# Nanobody variants against a Mesorhizobium DUF982 domain-containing protein

Target, a DUF982 domain-containing protein from Mesorhizobium (possibly one domain of it): MDAEEFGSPIFVKRAPYIVQEIASLADAIDFLSDWPEDQRDLIHQTALQACYDAEDGHKPLSAAHHAFIDFARQVAILEDPISAMQWIAACKKRRA

Starting nanobody, numbered sequentially along the chain, as is the target: QVQLVESGGGLVQAGGSLRLSCAASGRTFNISLTGWYRQAPGKQRELVAAINSRGYTFYGDFVKGRFTISRGNAKNTVYLQMNSLSVEDTAVYYCAAVESEYEGGRRIYNPSSAYWGQGTQVTVSS

In silico complex, binder last:
């Protein structure tokens, strides 16, 4: 019932200059479950299974965190938290 | 509508310390990330430090442990403690706050939803 919160949030790219926060097992499972079916390969399956195993108590939360990061890196959507925060600064210059 | 007011800037000698404050007012309930950015003349604005609603902190590489971001008891104020200042730290320091947007229950950060303060000058003399 309680969302298991990661020790640090993961940021994933949704579009140029737009990021989504993945802060919990619930967030990670929701994201992985919405991933296009024709793009679900071994790395996707590994990450989703690690999240379910953490939810069931068979693996630590940190294993799911690591596996999700590996997935996000492999599919090239991982944003480093520092880079995500710096994108905010860059977009300020385009505000009226 | 969110308004951010910075304070605590000024002139300080190298090696000295300053503490910046950022007070937020207005419709602050959707603010999920607050941070400090700085801009020196002729340079791009760069991240100094940020803190999210859960208290997790982020620092720019140049900080190297010299600065600490924190949130006040009332949660509407964010502080930046700056120690061991050098002339390279001379800049206008801006407070920024980012609203969360939700898309299908998912938390999205969009830079166009950021609010910015007017800035406070920090000048470090040798």
């Amino acid at each position: 019932m309680d969302a298991e919160e990661f020790g640090s949030p993961i940021f994933v790219k949704r579009a140029p200059y737009i990021v989504q926060e993945i802060a919990s097992l619930a967030d990670a499972i929701d994201f992985l479950s919405d991933w296009p079916e024709d793009q679900r390969d071994l790395i996707h399956q590994t990450a989703l299974q690690a999240c379910y195993d953490a939810e069931d108590g068979h693996k630590p939360l940190s294993a799911a965190h690591h596996a999700f990061i590996d997935f996000a890196r492999q599919v090239a959507i991982l944003e480093d938290p520092i880079s995500a925060m710096q994108w905010i600064a860059a977009c300020k210059k385009r505000r009226a | 509508q969110v308004q951010l007011v910075e304070s605590g800037g000024g002139l300080v000698q190298a090696g000295g310390s300053l503490r910046l404050s950022c007070a937020a007012s207005g419709r602050t309930f959707n603010i999920s990330l607050t941070g400090w950015y700085r801009q020196a003349p002729g340079k791009q604005r760069e991240l100094v430090a940020a803190i999210n609603s859960r208290g997790y902190t982020f620092y720019g590489d140049f900080v190297k442990g010299r600065f600490t971001i924190s949130r006040g008891n009332a949660k509407n104020t964010v502080y930046l403690q700056m120690n061991s200042l050098s002339v390279e730290d001379t800049a206008v320091y801006y407070c920024a706050a980012v609203e969360s947007e939700y898309e299908g229950g998912r938390r999205i950060y969009n830079p166009s939803s950021a609010y910015w303060g007017q800035g406070t000058q920090v000048t470090v003399s040798s």

Every structure and every effect on binding described here was predicted by computation, and none was measured.

## Round 1: I108M

The mutation I108M, in the binder's CDR3 loop, left the modelled interaction about as strong as that of the starting design. Ile108 lay against the target's Arg14 and Gln20, and methionine kept both contacts while also reaching target Ile18. Either nonpolar side chain could apparently cover the carbon-rich stems of those polar residues, and the extra reach brought no clear benefit. The starting design remained the incumbent, the best design so far.

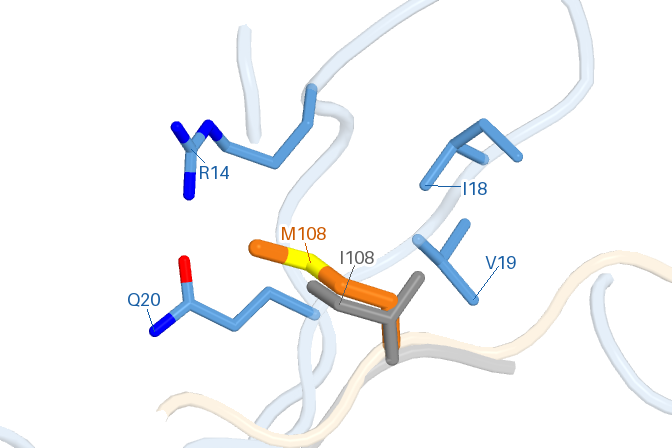
I108M beside target Arg14, Ile18, Val19 and Gln20, with the old side chain in gray, the new one in orange and target residues in blue. Only one of the repeated predictions is pictured each time, with dashes for its possible hydrogen bonds; a bond that most other predictions lack is treated as absent in the text.

## Round 2: R54I

With R54I in CDR2, the design was inferior to the incumbent by the score. Arg54 had rested against the target's Glu5 and formed a salt bridge with it. Isoleucine could not be placed with confidence, so its contacts were uncertain. A short, uncharged side chain cannot pair with a carboxylate, however, which made the missing salt bridge a likely cause. Arginine stayed.

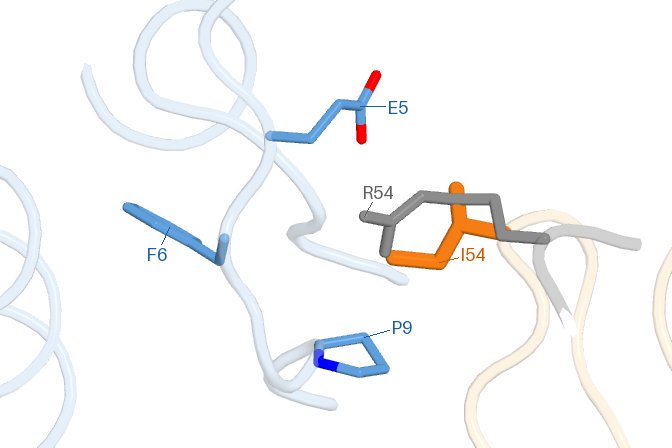
R54I, shown with target Glu5, Phe6 and Pro9.

## Round 3: V98L

The modelled interaction got stronger with V98L in CDR3. Valine had packed against target Ile88, whereas the longer leucine only grazed it, so the local contact did not explain the gain. Elsewhere, binder Tyr56 acquired a hydrogen bond to the backbone of target Phe6, and binder Tyr109 met target Met85, which may reflect a small shift in how the loops sat. The Leu98 variant became the incumbent.

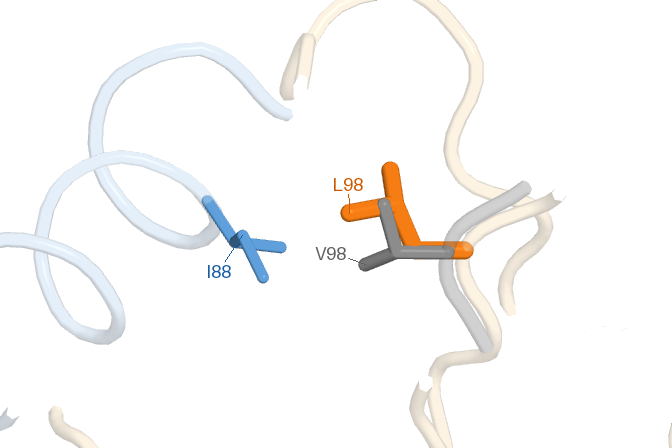
V98L next to target Ile88.

## Round 4: A114E

A114E, near the end of CDR3, weakened the modelled interaction. Alanine had lightly brushed the target's Ile88 and Arg95, while glutamate brushed Ile88 and Lys92 without forming a salt bridge. Binder Ala50 gained contact with target Met85, but binder Leu47 lost its backbone hydrogen bond to target Gln86, and binder Tyr109 no longer packed against target Val19 and Met85. The larger side chain may have disturbed the wider fit, and it was dropped.

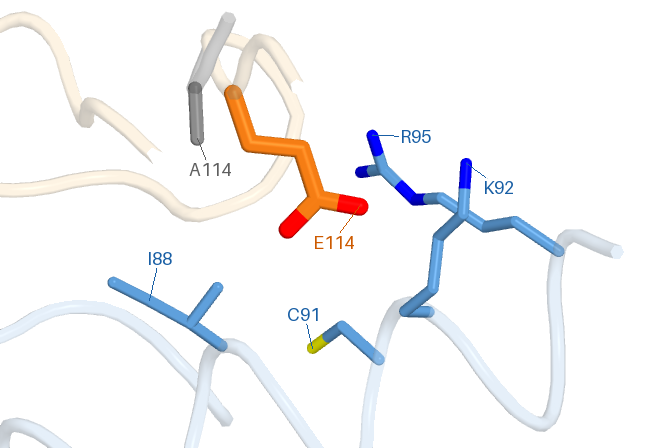
A114E among target Ile88, Cys91, Lys92 and Arg95.

## Round 5: P111L

P111L in CDR3 proved far superior by the score. Proline had touched the target's Tyr17, Trp87, Ile88 and Cys91. Leucine gave up Cys91, kept the others, added target Val19 and Ala84, and formed a hydrogen bond between its own backbone and that of Tyr17. Unlike proline, leucine has a backbone NH to donate, so the gain plausibly combined backbone pairing with better filling of a hydrophobic patch.

Farther away, target Met85 gained contact with binder Tyr37 and Ala50 while losing binder Tyr109, and binder Phe58 reached target Pro9. Leu111 was carried forward alongside Leu98.

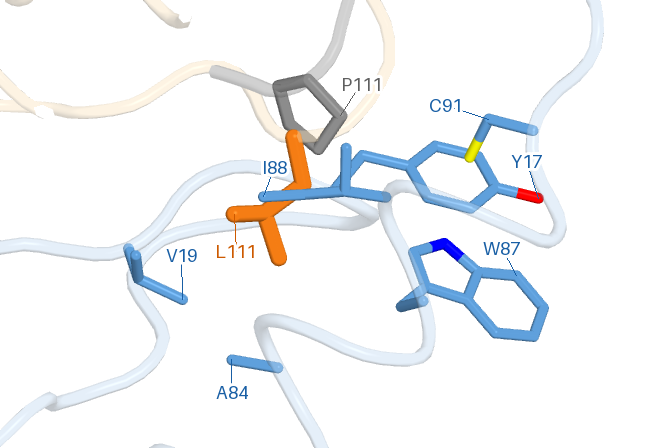
P111L with target Tyr17, Val19, Ala84, Trp87, Ile88 and Cys91.

## Round 6: S112D

By the score, S112D in CDR3 was roughly level with the incumbent. Serine and aspartate both sat against the target's Tyr17 and Cys91. The new negative charge formed no salt bridge, which suggested that it was tolerated but had nothing to add. The incumbent kept Ser112.

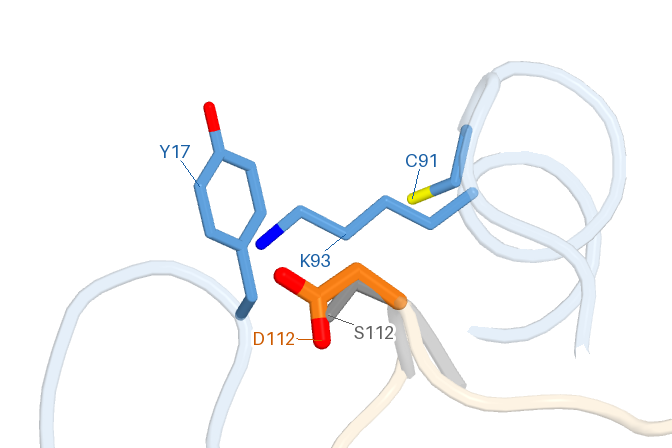
S112D near target Tyr17, Cys91 and Lys93.

## Round 7: A50Q

After A50Q in CDR2, the modelled interaction became much weaker. Alanine had packed against target Met85, but glutamine made only glancing contact with it and with target Pro81. Hydrogen bonds from binder Tyr37 to target Met85 and from binder Leu47 to target Gln86 disappeared, and binder Tyr56 traded contact with target Ser8 for a hydrogen bond to target Glu5. A longer, polar side chain probably fitted poorly beside the methionine and unsettled the nearby framework contacts. Ala50 was retained.

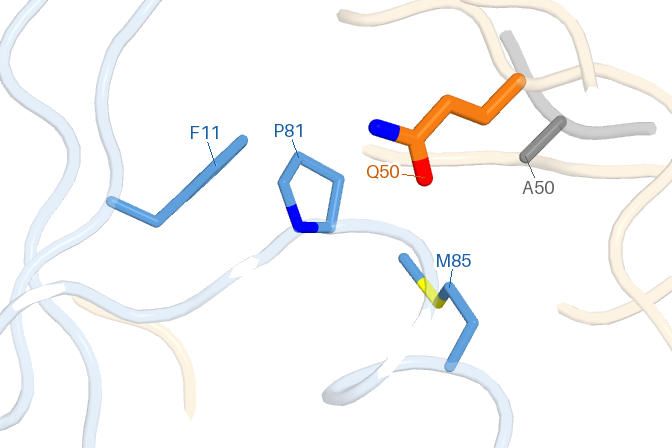
A50Q alongside target Phe11, Pro81 and Met85.

## Round 8: L33I

The CDR1 mutation L33I was superior to the incumbent by the score. Both isomers lay against target Met85, so the contacts offered no explanation. Isoleucine branches closer to the backbone and may have presented a better shape to the methionine, though that is conjecture. Ile33 joined Leu98 and Leu111 in the incumbent.

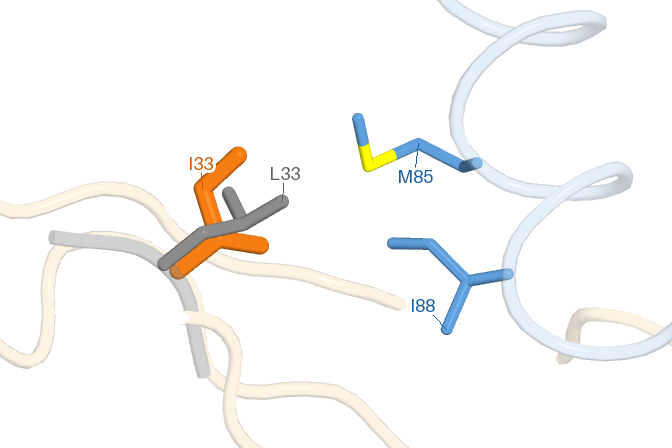
L33I with target Met85 and Ile88.

## Round 9: N110D

N110D in CDR3 made no appreciable difference to the modelled interaction. Aspartate preserved asparagine's contact with target Ile18 and added a salt bridge to target Lys93. Charged groups must shed some water to pair, and that cost may have cancelled the attraction. The mutation was not adopted.

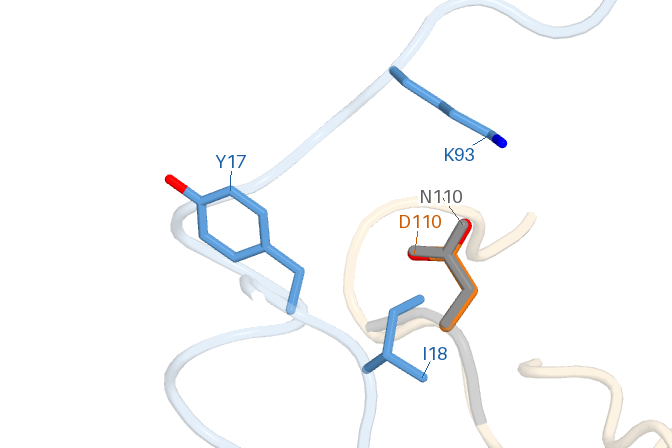
N110D beside target Tyr17, Ile18 and Lys93.

## Round 10: L111P

L111P, which put proline back into CDR3, was far inferior by the score. Of leucine's target partners, only Trp87 and Ile88 remained. The packing against Tyr17, Val19 and Ala84 went, as did the backbone hydrogen bond to Tyr17, and binder Ser112 also lost touch with that tyrosine. This mirrored round 5 and supported the same reading, although neither swap separated the backbone's contribution from the side chain's. Leu111 stayed.

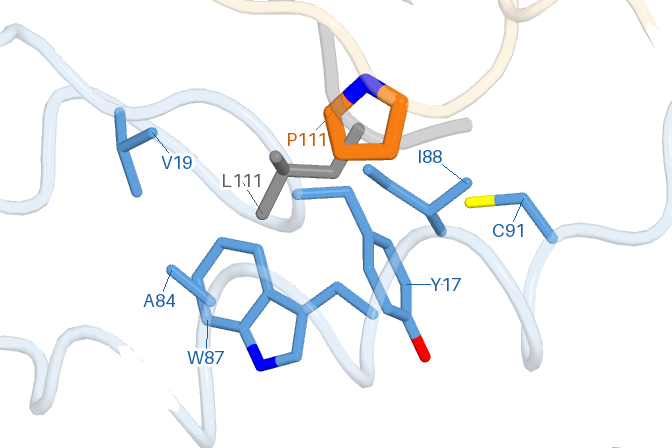
L111P amid target Tyr17, Val19, Ala84, Trp87, Ile88 and Cys91.

## Round 11: Y109G

The modelled interaction weakened sharply with Y109G in CDR3. Tyrosine had covered Phe11, Val19 and Glu21 on the target's strands and hydrogen-bonded to Glu21. Glycine retained only the backbone hydrogen bond with Val19. Binder Phe58 also left target Pro9, and the salt bridge between binder Glu103 and target Arg14 broke. Backbone pairing alone seemed a poor substitute for a broad ring with a polar tip, and the incumbent stood.

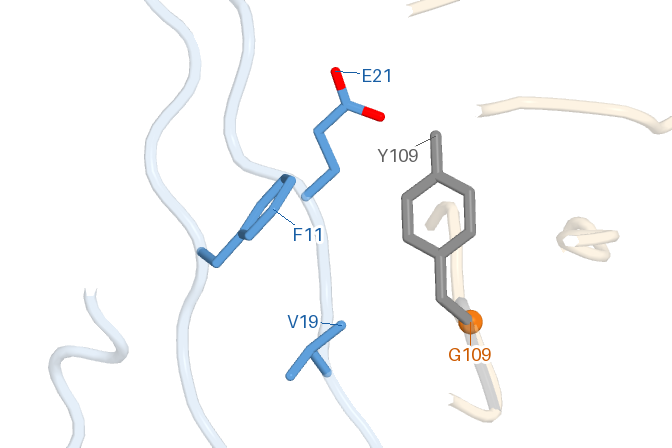
Y109G, shown with target Phe11, Val19 and Glu21.

## Round 12: Y115I

Y115I, at the end of CDR3, came out about even with the incumbent by the score. Tyrosine had leaned on target Arg95 and hydrogen-bonded to it, whereas isoleucine had no consistent contact with the target. Arg95 lies in a loop at the end of the target chain, where mobility may have made those interactions worth little. Tyr115 was left in place.

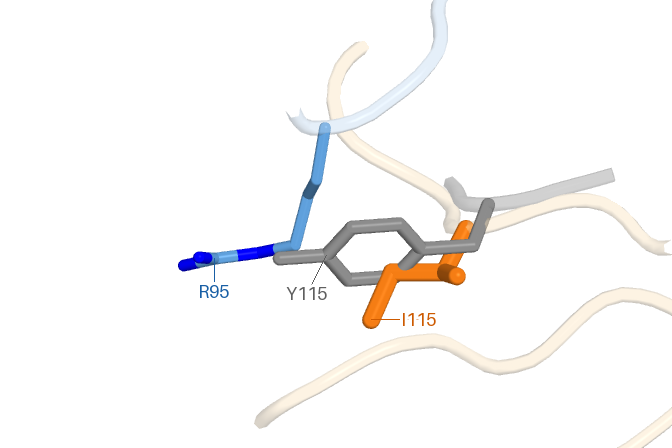
Y115I near target Arg95.

## Round 13: R54Y

R54Y in CDR2 gave a weaker modelled interaction. Tyrosine still touched target Glu5 and also reached target Ala23, but arginine's salt bridge was gone. Binder Asn52 gained a hydrogen bond to target Glu21, and target Arg95 gained a salt bridge with binder Glu99 and contact with binder Ser113. Meanwhile, binder Tyr109 lost target Phe11. Taken with R54I, the result suggested that positive charge mattered more here than bulk, and Arg54 was kept.

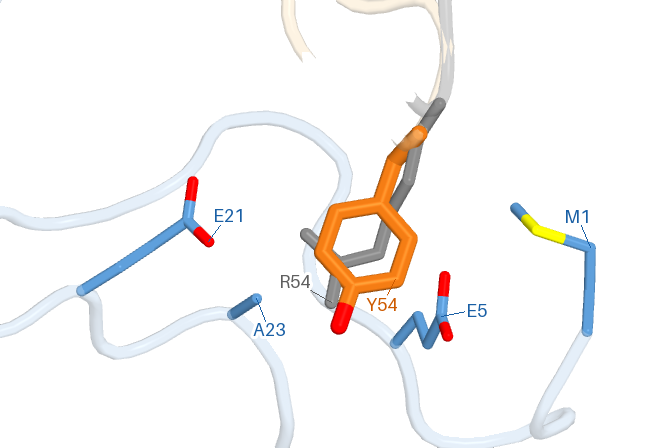
R54Y with target Met1, Glu5, Glu21 and Ala23.

## Round 14: S112T

The modelled interaction held roughly steady with S112T in CDR3. Threonine touched target Tyr17 and Cys91 just as serine had, although binder Leu111 lost its contact with target Trp87. Since serine, aspartate and threonine all fared alike, this position appeared to accept a range of small polar side chains. The incumbent did not change.

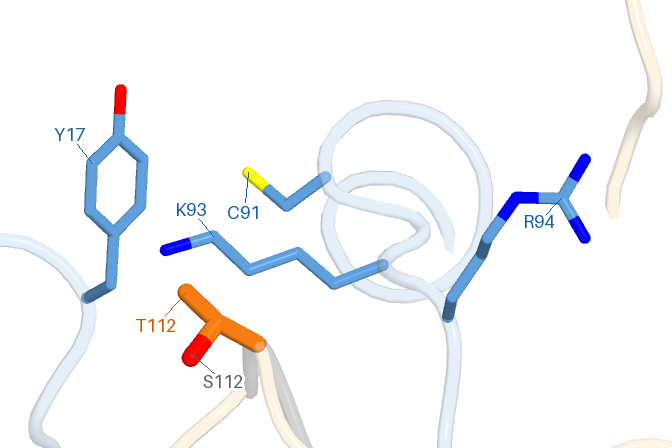
S112T beside target Tyr17, Cys91, Lys93 and Arg94.

## Round 15: A114K

A design carrying A114K in CDR3 was far inferior by the score. Where alanine had scarcely met the target, lysine packed against its Ile88 and Cys91 and made a backbone hydrogen bond to its Arg94. Yet binder Leu111 lost Ile88, binder Ser112 lost Cys91, and binder Tyr37 stopped packing against target Met85. Lysine seemed to gain contacts at its neighbours' expense. Because glutamate had also done poorly, size was a likelier common cause than the sign of the charge. Alanine remained.

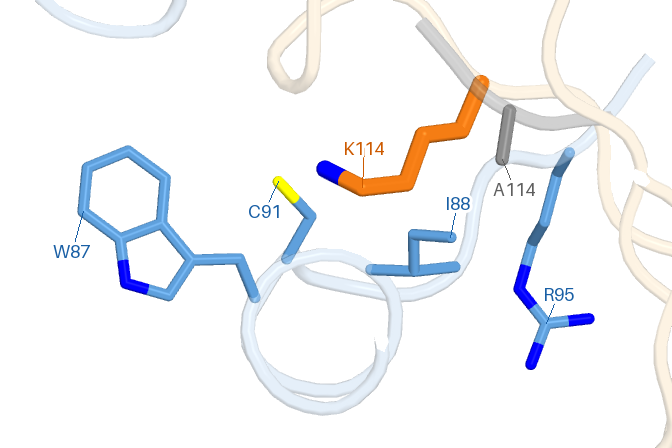
A114K among target Trp87, Ile88, Cys91 and Arg95.

## Round 16: R107H

With R107H in CDR3, the modelled interaction got weaker. Arginine had engaged target Glu21 through a hydrogen bond between backbones, side-chain packing and a salt bridge. Histidine preserved only the backbone bond. Being shorter and mostly uncharged at neutral pH, it was presumably a poorer partner for the glutamate, and the incumbent kept Arg107.

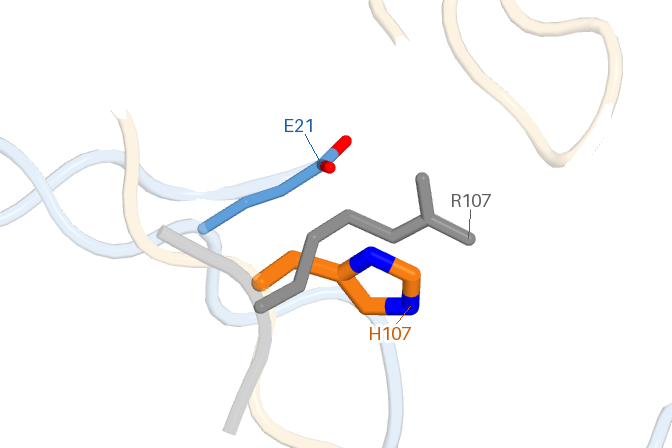
R107H next to target Glu21.

## Round 17: A114Y

A114Y in CDR3 left the modelled interaction much weaker. In place of alanine's faint contacts, tyrosine lay against target Ile88 and Cys91, and its backbone hydrogen-bonded to that of target Arg95. Binder Ser112 again lost target Cys91, and binder Phe58 lost target Pro9. Acidic, basic and aromatic replacements had now all fallen short of alanine, which pointed to limited room at this position. The mutation was discarded.

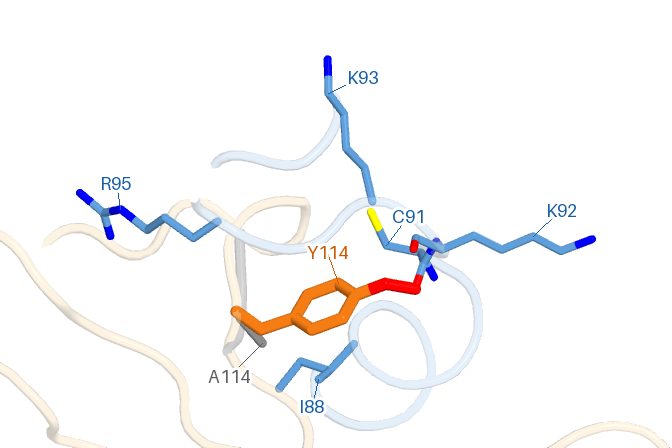
A114Y with target Ile88, Cys91, Lys92, Lys93 and Arg95.

## Round 18: Y109A

By the score, Y109A in CDR3 was inferior to the incumbent. Alanine kept the backbone hydrogen bond with target Val19 but lost tyrosine's packing against target Phe11, Val19 and Glu21, along with its hydrogen bond to Glu21. Binder Phe58 parted from target Met85, and binder Glu103 lost its salt bridge with target Arg14. The setback was smaller than with glycine despite identical direct contacts, perhaps because alanine holds a backbone more firmly. Tyr109 was retained.

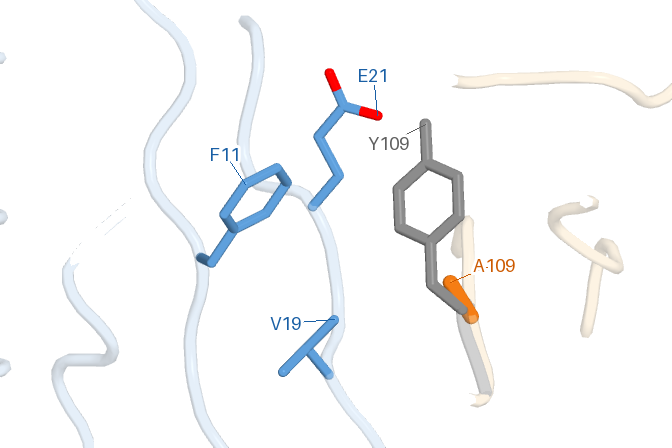
Y109A alongside target Phe11, Val19 and Glu21.

## The final design: L33I, V98L and P111L

The best design overall was the incumbent established in round 8, which carried L33I, V98L and P111L. It was far superior to the starting design by the score, and its interface was predicted with confidence.

Final nanobody: QVQLVESGGGLVQAGGSLRLSCAASGRTFNISITGWYRQAPGKQRELVAAINSRGYTFYGDFVKGRFTISRGNAKNTVYLQMNSLSVEDTAVYYCAALESEYEGGRRIYNLSSAYWGQGTQVTVSS

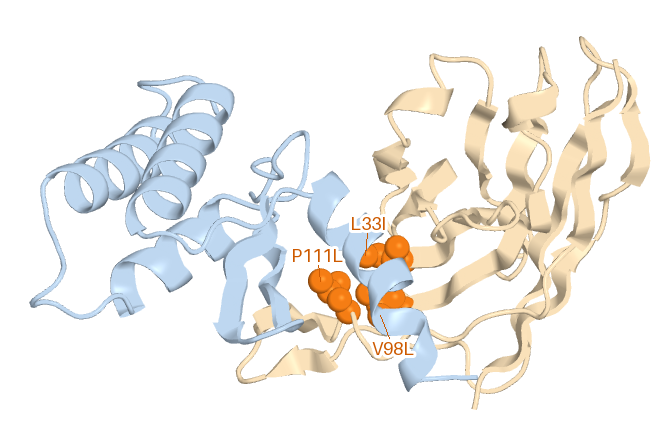
The whole final complex, with the target in pale blue, the binder in pale orange and the side chains changed by L33I, V98L and P111L as orange spheres.

## What this target wants from a binder

The predictions favored a CDR3 whose backbone paired with the target's, with binder positions 107, 109 and 111 facing target Glu21, Val19 and Tyr17, respectively. Among the residues tried, the preferred ones were a positively charged arginine at 107, an aromatic tyrosine at 109 and a hydrophobic leucine at 111. Arginine was also favored at binder position 54, opposite target Glu5. Binder Arg106 formed salt bridges with target Asp30 and Asp34, and binder Glu103 with target Arg14, but neither position was varied.

Along the target's helical surface, the predictions favored well-fitted nonpolar side chains: binder Ile33 and the small Ala50 against target Met85, and binder Leu98 against target Ile88. The binder's Tyr37, Leu47, Phe58 and Trp116 also covered this surface, though their importance went untested. Binder positions 108, 110, 112 and 115 tolerated the mutations tried without a predicted gain.

The predictions argued against proline at 111, removing the ring at 109, giving up the positive charge at 54 or 107, and enlarging the alanines at 50 and 114. They also gave little reason to add contacts for their own sake, especially where a new side chain cost the residues around it the contacts they already had.